# Side-chain changes in a minibinder against a Bacteroidales UPF0102 protein

The target, UPF0102 protein IAB91_04435 from Bacteroidales: MDGKAKKKTGKEGEDEACRFLIDKGHTILERNWRSGHLEIDIISMDMDGIHFVEVKTRRPPMQGNPEESVTAGKQRRIAAAAARYLATRQGRAIGDMECMFDIISIIITGDGDKTVRYYPAAYYPVFV

The starting minibinder, 68 residues long: MTREEKIKEYKKIYFALYAARAYLEQQAGETKERGNDQEKLAKIAAAIDTVEALMDEVEAILDYLESQ

Backbone model:
């Protein structure tokens, strides 16, 4: 997959993930949030609290589904990014709200159909 | 109210405004997708501006209270 196709697939996946979360009652607080080299794909909220969401998107040809897990190294980077967000003015205002780390897995087929799998509270990273 | 209680309450107000701005941005995006109604988009943009001005005021209050 070349760089243009990979970027388009990633954007389609993030757009679909946001639509999915909005349909589930989330408010999208941030997309592609950055602090230095640290990134969070989506930050959202619902009645359960704040969600730091990793979006994993694949487009055929492929064998099987996108990987539903996030590597330990990626989990550490997402946790560091979340800690940076929580230190901002808006992040410090969250108070006692629960924070969760979610995964959304999206497969985009050749005809444009999208299969979405949502894994709320998929992992509990160790903050460092 | 004590200083600490005031800080807690203004933090709640700040987060509510931040979330409201995020929701208005969602509505602007949906409006662009559903017919791109320019009059409605202008009203949403004005509402966002108002919310941001209120966030600035609340932030200033929090900065003052937290500096005491």
């Amino acid at each position: 997959m070349d760089g243009k196709a990979k970027k388009k697939t990633g954007k389609e996946g993030e757009d679909e993930a946001c639509r999915f979360l909005i349909d589930k009652g989330h408010t999208i607080l941030e997309r592609n949030w950055r602090s230095g080299h640290l990134e969070i794909d989506i930050i959202s909220m619902d009645m359960d609290g704040i969600h730091f969401v990793e979006v994993k998107t694949r487009r055929p040809p492929m064998q099987g589904n996108p990987e539903e897990s996030v590597t330990a190294g990626k989990q550490r980077r997402i946790a560091a990014a979340a800690a940076r967000y929580l230190a901002t003015r808006q992040g410090r205002a969250i108070g006692d709200m629960e924070c969760m780390f979610d995964i959304i897995s999206i497969i985009i087929t050749g005809d444009g159909d999208k299969t979405v799998r949502y894994y709320p509270a998929a992992y509990y990273p160790v903050f460092v | 109210m004590t200083r600490e209680e005031k800080i807690k309450e203004y933090k709640k107000i700040y987060f509510a405004l931040y979330a409201a701005r995020a929701y208005l941005e969602q509505q602007a995006g949906e409006t662009k997708e559903r017919g791109n109604d320019q009059e409605k988009l202008a009203k949403i943009a004005a509402a966002i501006d108002t919310v941001e001005a209120l966030m600035d005021e609340v932030e200033a209050i929090l900065d003052y209270l937290e500096s005491q």

The site combines target strand residues, including Leu29, Glu30 and Met45, with helical ones, including Ile22, Tyr85, Arg89, Gln90, Arg92, Ala93 and Ile94. Helix 1 of the binder lies across this surface, while helix 2 meets Arg89.

All structures and binding effects described here are computed, and none has been measured in an experiment. Each mutant is made from and compared with the template, meaning the best design so far.

## 1. What does Glu59Arg do in helix 2?

Prediction: The mutant comes out far behind. Binder Glu59 rests against target Arg89 and forms a salt bridge with it, whereas the mutant has no reliable placement. Repulsion between the two arginines is a plausible cause.

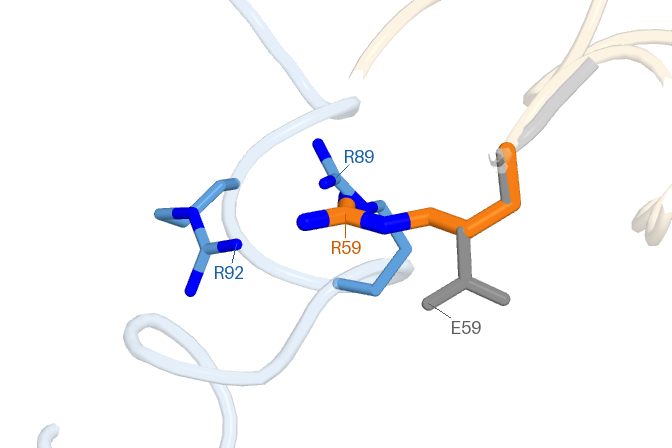
Glu59Arg overlaid on the template's pose, with the old side chain gray, the new one orange, and target Arg89 and Arg92 blue. The close-ups each come from a single predicted structure, whose polar contacts are dashed; a bond that most other predictions lack is treated as absent in the text.

## 2. How does Asp63Tyr fare?

Prediction: It underperforms badly in silico. Binder Asp63 also pairs its charge with target Arg89. Tyrosine is neutral and much larger, and either property could hurt, but the modelled complex is too uncertain to say which.

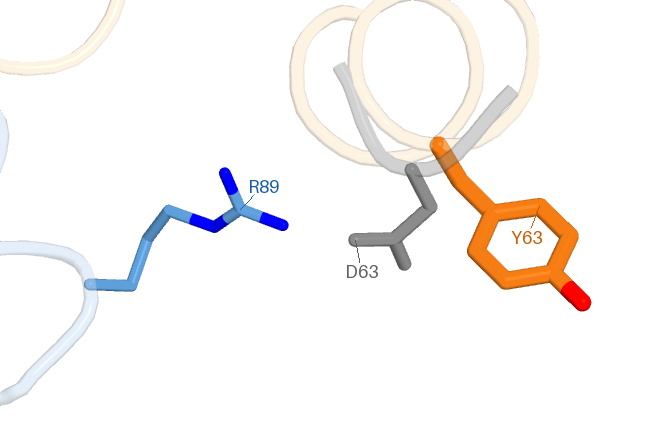
Asp63Tyr beside target Arg89.

## 3. What follows from Glu66Asp, which keeps the charge?

Prediction: Computed affinity falls. Binder Glu66 forms a salt bridge with target Arg89, and with aspartate no dependable binding mode emerges. Aspartate is one methylene shorter, so reach may matter here as well as charge.

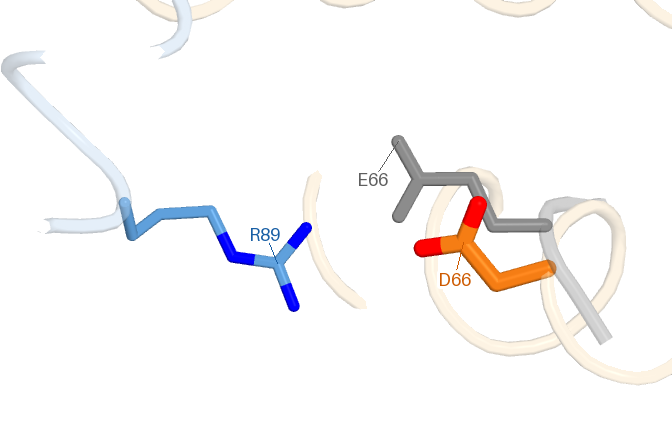
Glu66Asp beside target Arg89.

## 4. What happens with Tyr18Gln in helix 1?

Prediction: The change is predicted to be very harmful. Binder Tyr18 lies against target Leu29 and Gln90 and hydrogen-bonds to target Glu30 and Tyr85. The mutant cannot be placed with confidence. Glutamine can form hydrogen bonds too, but probably lacks the ring's reach and packing surface.

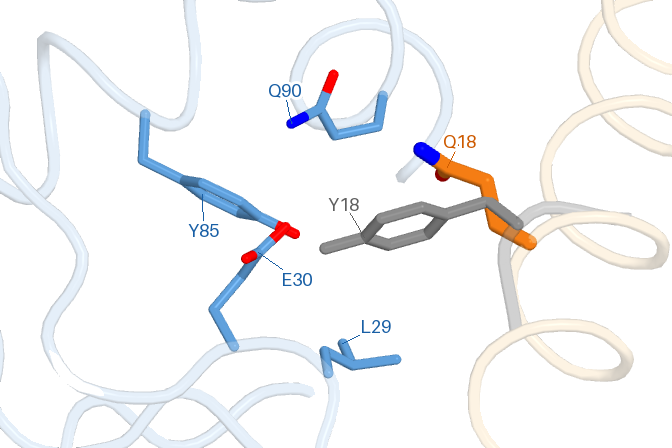
Tyr18Gln overlaid on the template's pose, among target Leu29, Glu30, Tyr85 and Gln90.

## 5. Where does Asp63Ser land?

Prediction: It lands behind the template, with an uncertain pose. Serine cannot reproduce the salt bridge to target Arg89. The setback is smaller than with tyrosine, which suggests that losing the charge has a cost and that bulk adds to it.

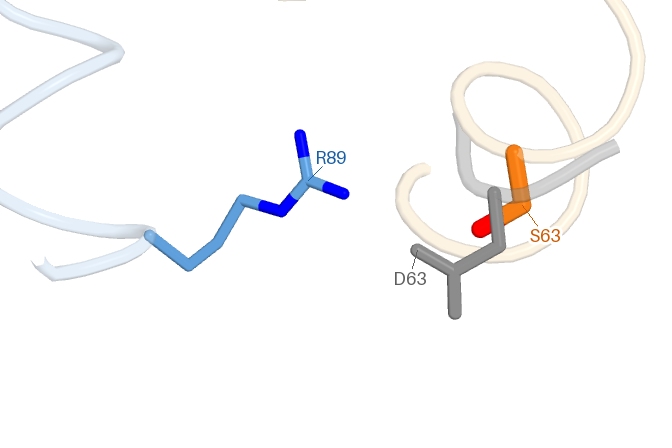
Asp63Ser next to target Arg89.

## 6. Does Leu62Val make a difference?

Prediction: The predicted effect is negative. Binder Leu62 leans on target Arg89, whose long side chain offers nonpolar surface as well as charge. The shorter valine may not reach it, though the mutant's contacts are unresolved.

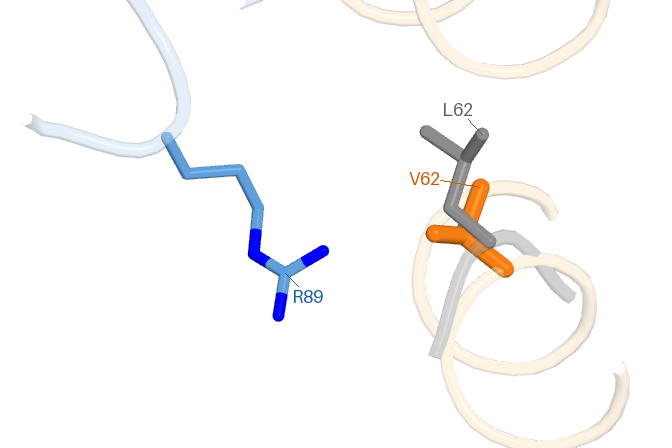
Leu62Val next to target Arg89.

## 7. What about Glu66Trp?

Prediction: Modelled affinity falls sharply. A large neutral ring replaces the acid that pairs with target Arg89, and no trustworthy complex results. Taken with Glu66Asp, this suggests that the position prefers a long acidic side chain.

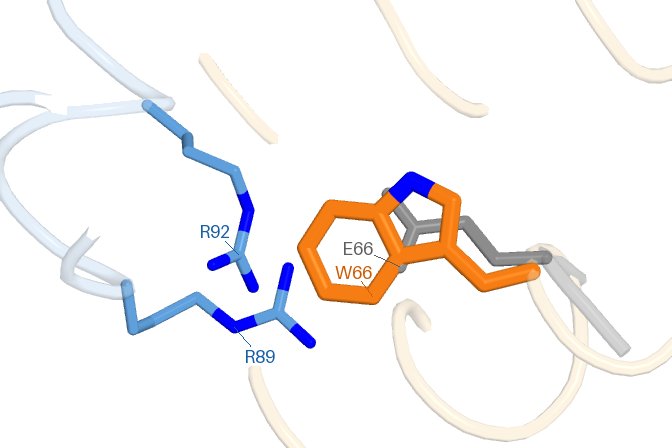
Glu66Trp overlaid on the template's pose, near target Arg89 and Arg92.

## 8. How does the interface respond to Tyr14Lys?

Prediction: The mutant trails far behind. Binder Tyr14 sits against target Arg89 and Gln90, while the lysine version has no clear placement. Lysine gives up the flat ring and brings positive charge near Arg89, and both may contribute.

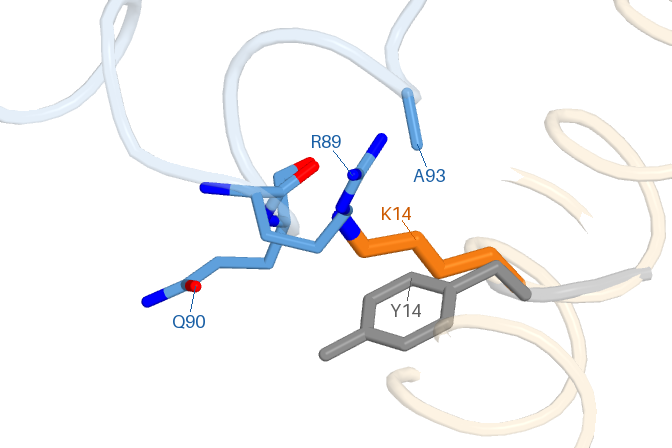
Tyr14Lys overlaid on the template's pose, with target Arg89, Gln90 and Ala93.

## 9. And Tyr14Asn, which carries no charge?

Prediction: It too underperforms heavily in silico, again without a reliable pose. Since a neutral replacement also suffers, the likelier shared cause is loss of the ring's packing against target Arg89 and Gln90.

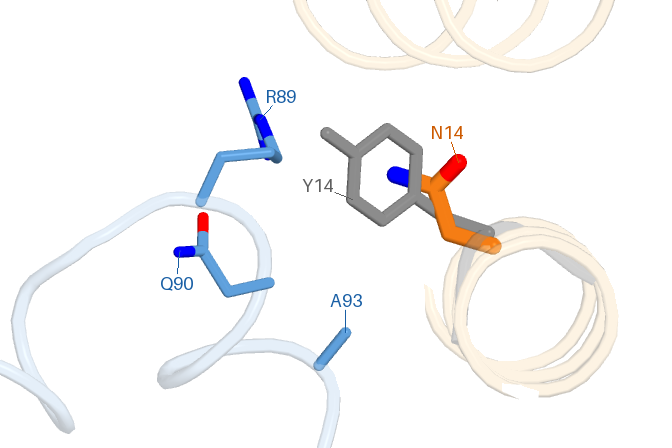
Tyr14Asn overlaid on the template's pose, with target Arg89, Gln90 and Ala93.

## 10. What is the effect of Phe15Val?

Prediction: Expected affinity falls. Binder Phe15 covers a hydrophobic patch formed by target Met45, Ala93, Ile94 and Met97. Valine is nonpolar but presumably too small for this patch, and the mutant's position on the target is in doubt.

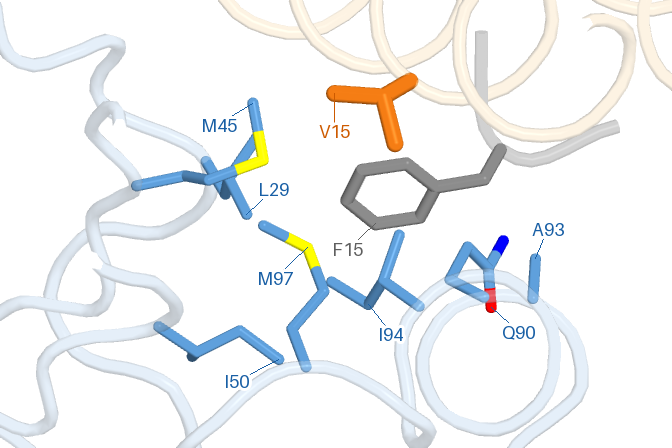
Phe15Val with nearby target residues, including Met45, Ala93, Ile94 and Met97.

## 11. What does Glu59Ser do?

Prediction: The mutant comes out ahead and becomes the template. The glutamate's packing and salt bridge with target Arg89 give way to a hydrogen bond from serine. With binder Asp63 and Glu66 already pairing with that arginine, a small polar residue may fit better than another acid. If so, Glu59Arg probably suffers more from what it adds than from what it removes.

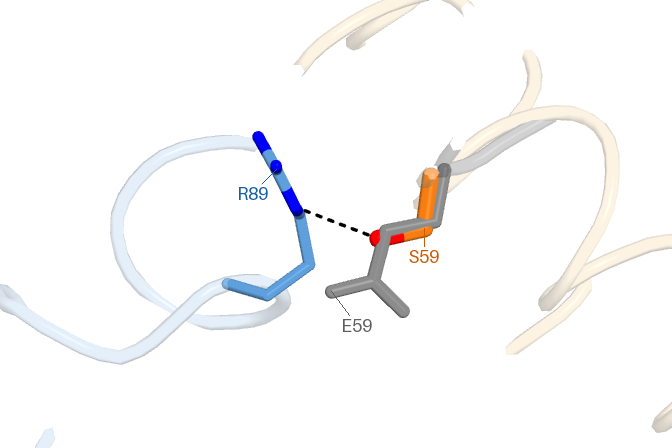
Glu59Ser beside target Arg89.

## 12. How does Tyr18Leu compare?

Prediction: The predicted effect is strongly negative, and the pose is uncertain. Leucine might offer target Leu29 some hydrophobic contact, but it has neither a ring nor a hydroxyl to bond with target Glu30 and Tyr85.

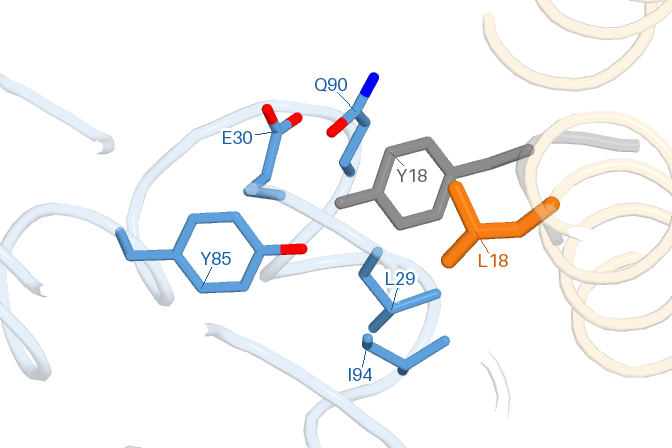
Tyr18Leu among target Leu29, Glu30, Tyr85, Gln90 and Ile94.

## 13. What comes of reversing a charge with Lys11Asp?

Prediction: Computed affinity rises, and the change joins Glu59Ser in the template. Binder Lys11 touches target Ala93, whereas Asp11 lies against target Arg92 and forms a salt bridge with it. Binder Glu66 gains a bridge to Arg92 as well, and binder Phe15 trades target Ala93 and Met97 for Leu29. The gain plausibly comes from offering an acid to this positively charged stretch of the target.

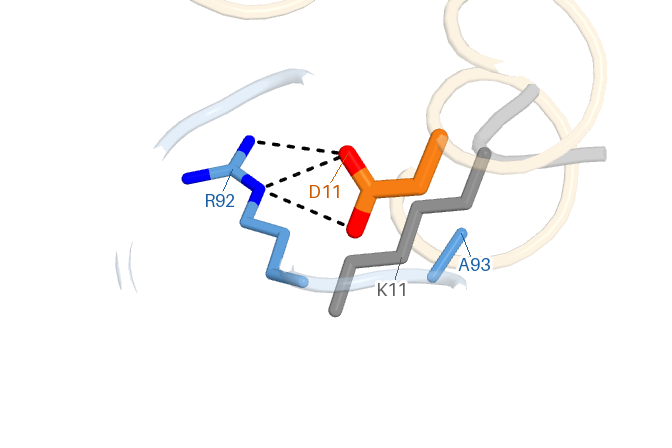
Lys11Asp near target Arg92 and Ala93.

## 14. What happens at the interface edge with Tyr23Gln?

Prediction: The mutant underperforms in silico. Binder Tyr23 only grazes target Thr27, while glutamine both contacts it and hydrogen-bonds to it. Binder Phe15 also regains target Ala93. These added contacts do not explain the decline.

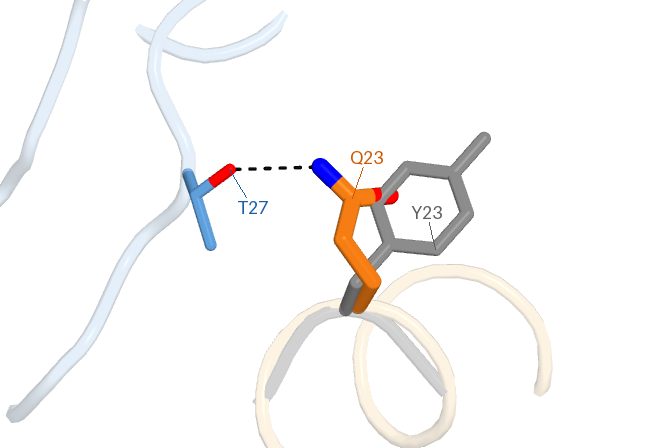
Tyr23Gln beside target Thr27.

## 15. How does the larger ring of Phe15Trp fare?

Prediction: Modelled affinity falls steeply. In the template, binder Phe15 meets target Leu29, Met45 and Ile94. Tryptophan keeps these and adds Ile50 and Met97, so lost contact is not the explanation. The larger ring may fit only with strain, and with valine also behind, phenylalanine seems close to the preferred size.

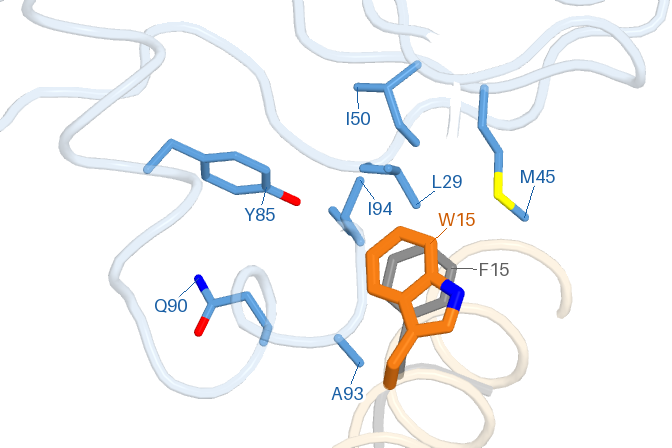
Phe15Trp with nearby target residues, including Leu29, Met45, Ile50 and Ile94.

## 16. What about another aromatic exchange, Tyr18Trp?

Prediction: The change is predicted to be harmful. Tryptophan stays against target Gln90 but loses Leu29 and the hydrogen bonds to target Glu30 and Tyr85. The penalty is milder than for glutamine or leucine, so an aromatic ring may preserve part of tyrosine's role.

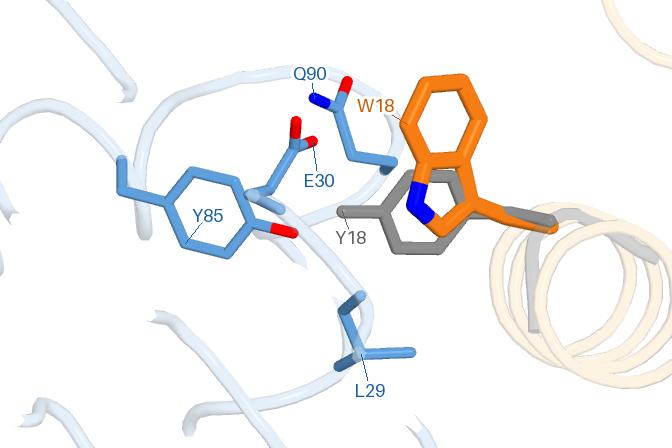
Tyr18Trp among target Leu29, Glu30, Tyr85 and Gln90.

## 17. What does Ala19Tyr do to the fit?

Prediction: The mutant falls behind. Binder Ala19 makes only faint contact with target Thr27, Leu29 and Met45. Tyrosine hydrogen-bonds to Thr27 and presses against it and Met45. Elsewhere, binder Tyr23 settles onto Thr27, binder Glu33 pairs with target Arg19, and binder Phe15 exchanges target Leu29 for Ala93. The bulk may disturb its neighbours, but the contacts give no clear reason.

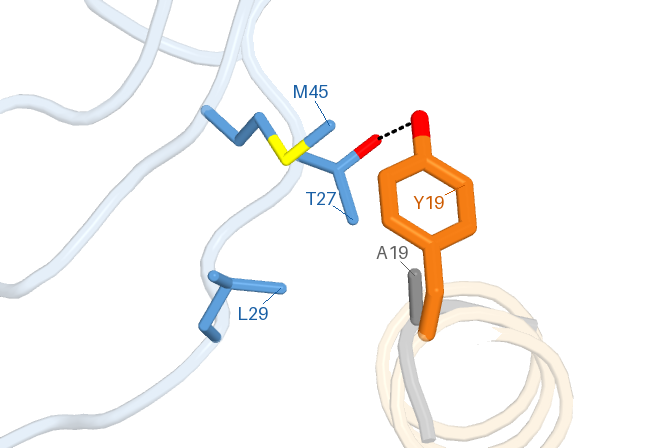
Ala19Tyr near target Thr27, Leu29 and Met45.

## 18. Where does Tyr18Ile land?

Prediction: It finishes far behind, with no dependable binding mode. Like leucine, isoleucine has no side-chain group to hydrogen-bond with target Glu30 and Tyr85. Hydrophobicity alone appears insufficient here.

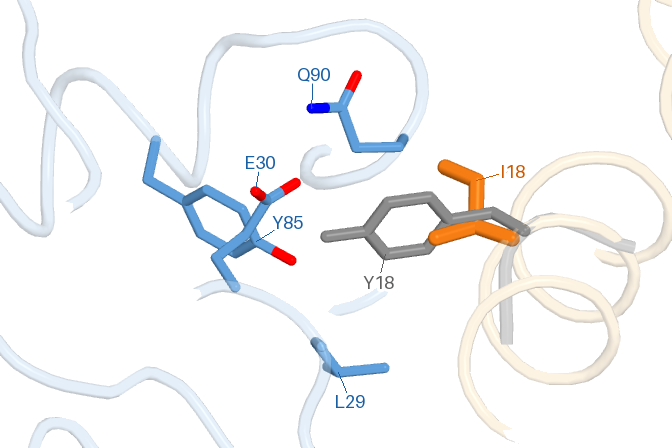
Tyr18Ile overlaid on the template's pose, among target Leu29, Glu30, Tyr85 and Gln90.

## 19. What follows from Glu30Leu on the binder?

Prediction: The mutant outperforms the template in silico and replaces it. Old and new side chains alike only brush target Ile22, and binder Phe15 loses its contact with target Leu29, so the contacts do not account for the gain. Leucine may suit the helix or the nonpolar neighbour better, but that is conjecture.

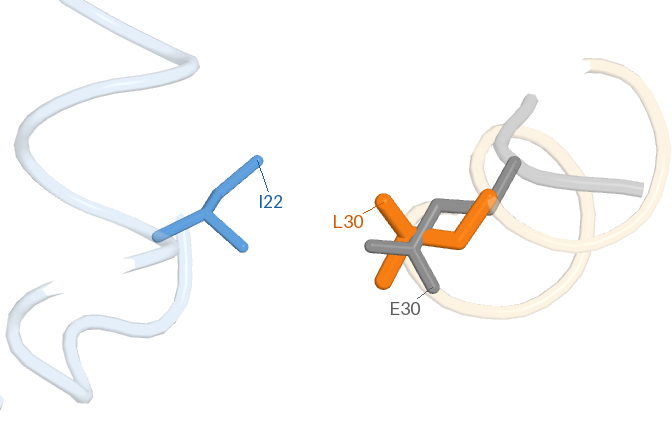
Binder Glu30Leu near target Ile22.

## What does this target want from a binder?

The best design carries Lys11Asp/Glu30Leu/Glu59Ser. It comes out far ahead of the start in the prediction, and its interface is modelled with confidence.

Its sequence: MTREEKIKEYDKIYFALYAARAYLEQQAGLTKERGNDQEKLAKIAAAIDTVEALMDEVSAILDYLESQ

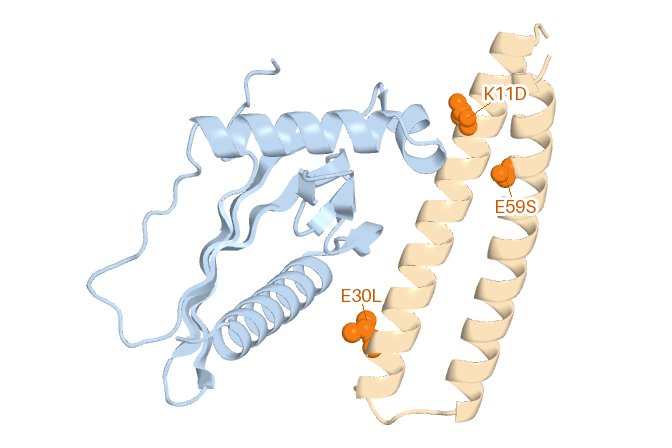
The final complex, with the target pale blue, the binder pale orange, and side chains that differ from the start as orange spheres.

On binder helix 1, the predictions favor a specific aromatic core: Tyr14 against target Arg89 and Gln90, Phe15 on target Met45 and Ile94, and Tyr18 on target Leu29 and Gln90, with hydrogen bonds to target Glu30 and Tyr85. Around that core they prefer binder Ala19, Tyr23 and Leu30 to the alternatives tried. Binder Ala22 and Gln26 also make contact, but no mutant tests them.

Around target Arg89 and Arg92, they favor well-placed acids at binder Asp11, Asp63 and Glu66, supported by nonpolar Leu62 and a small hydrogen-bonding residue, Ser59.

They disfavor positive charge near those arginines, shortening binder Leu62 or Glu66, neutralizing Asp63 or Glu66, and replacing the core aromatics. Nor do they reward extra contacts as such, since Phe15Trp, Ala19Tyr and Tyr23Gln all touch more of the target yet lower predicted affinity.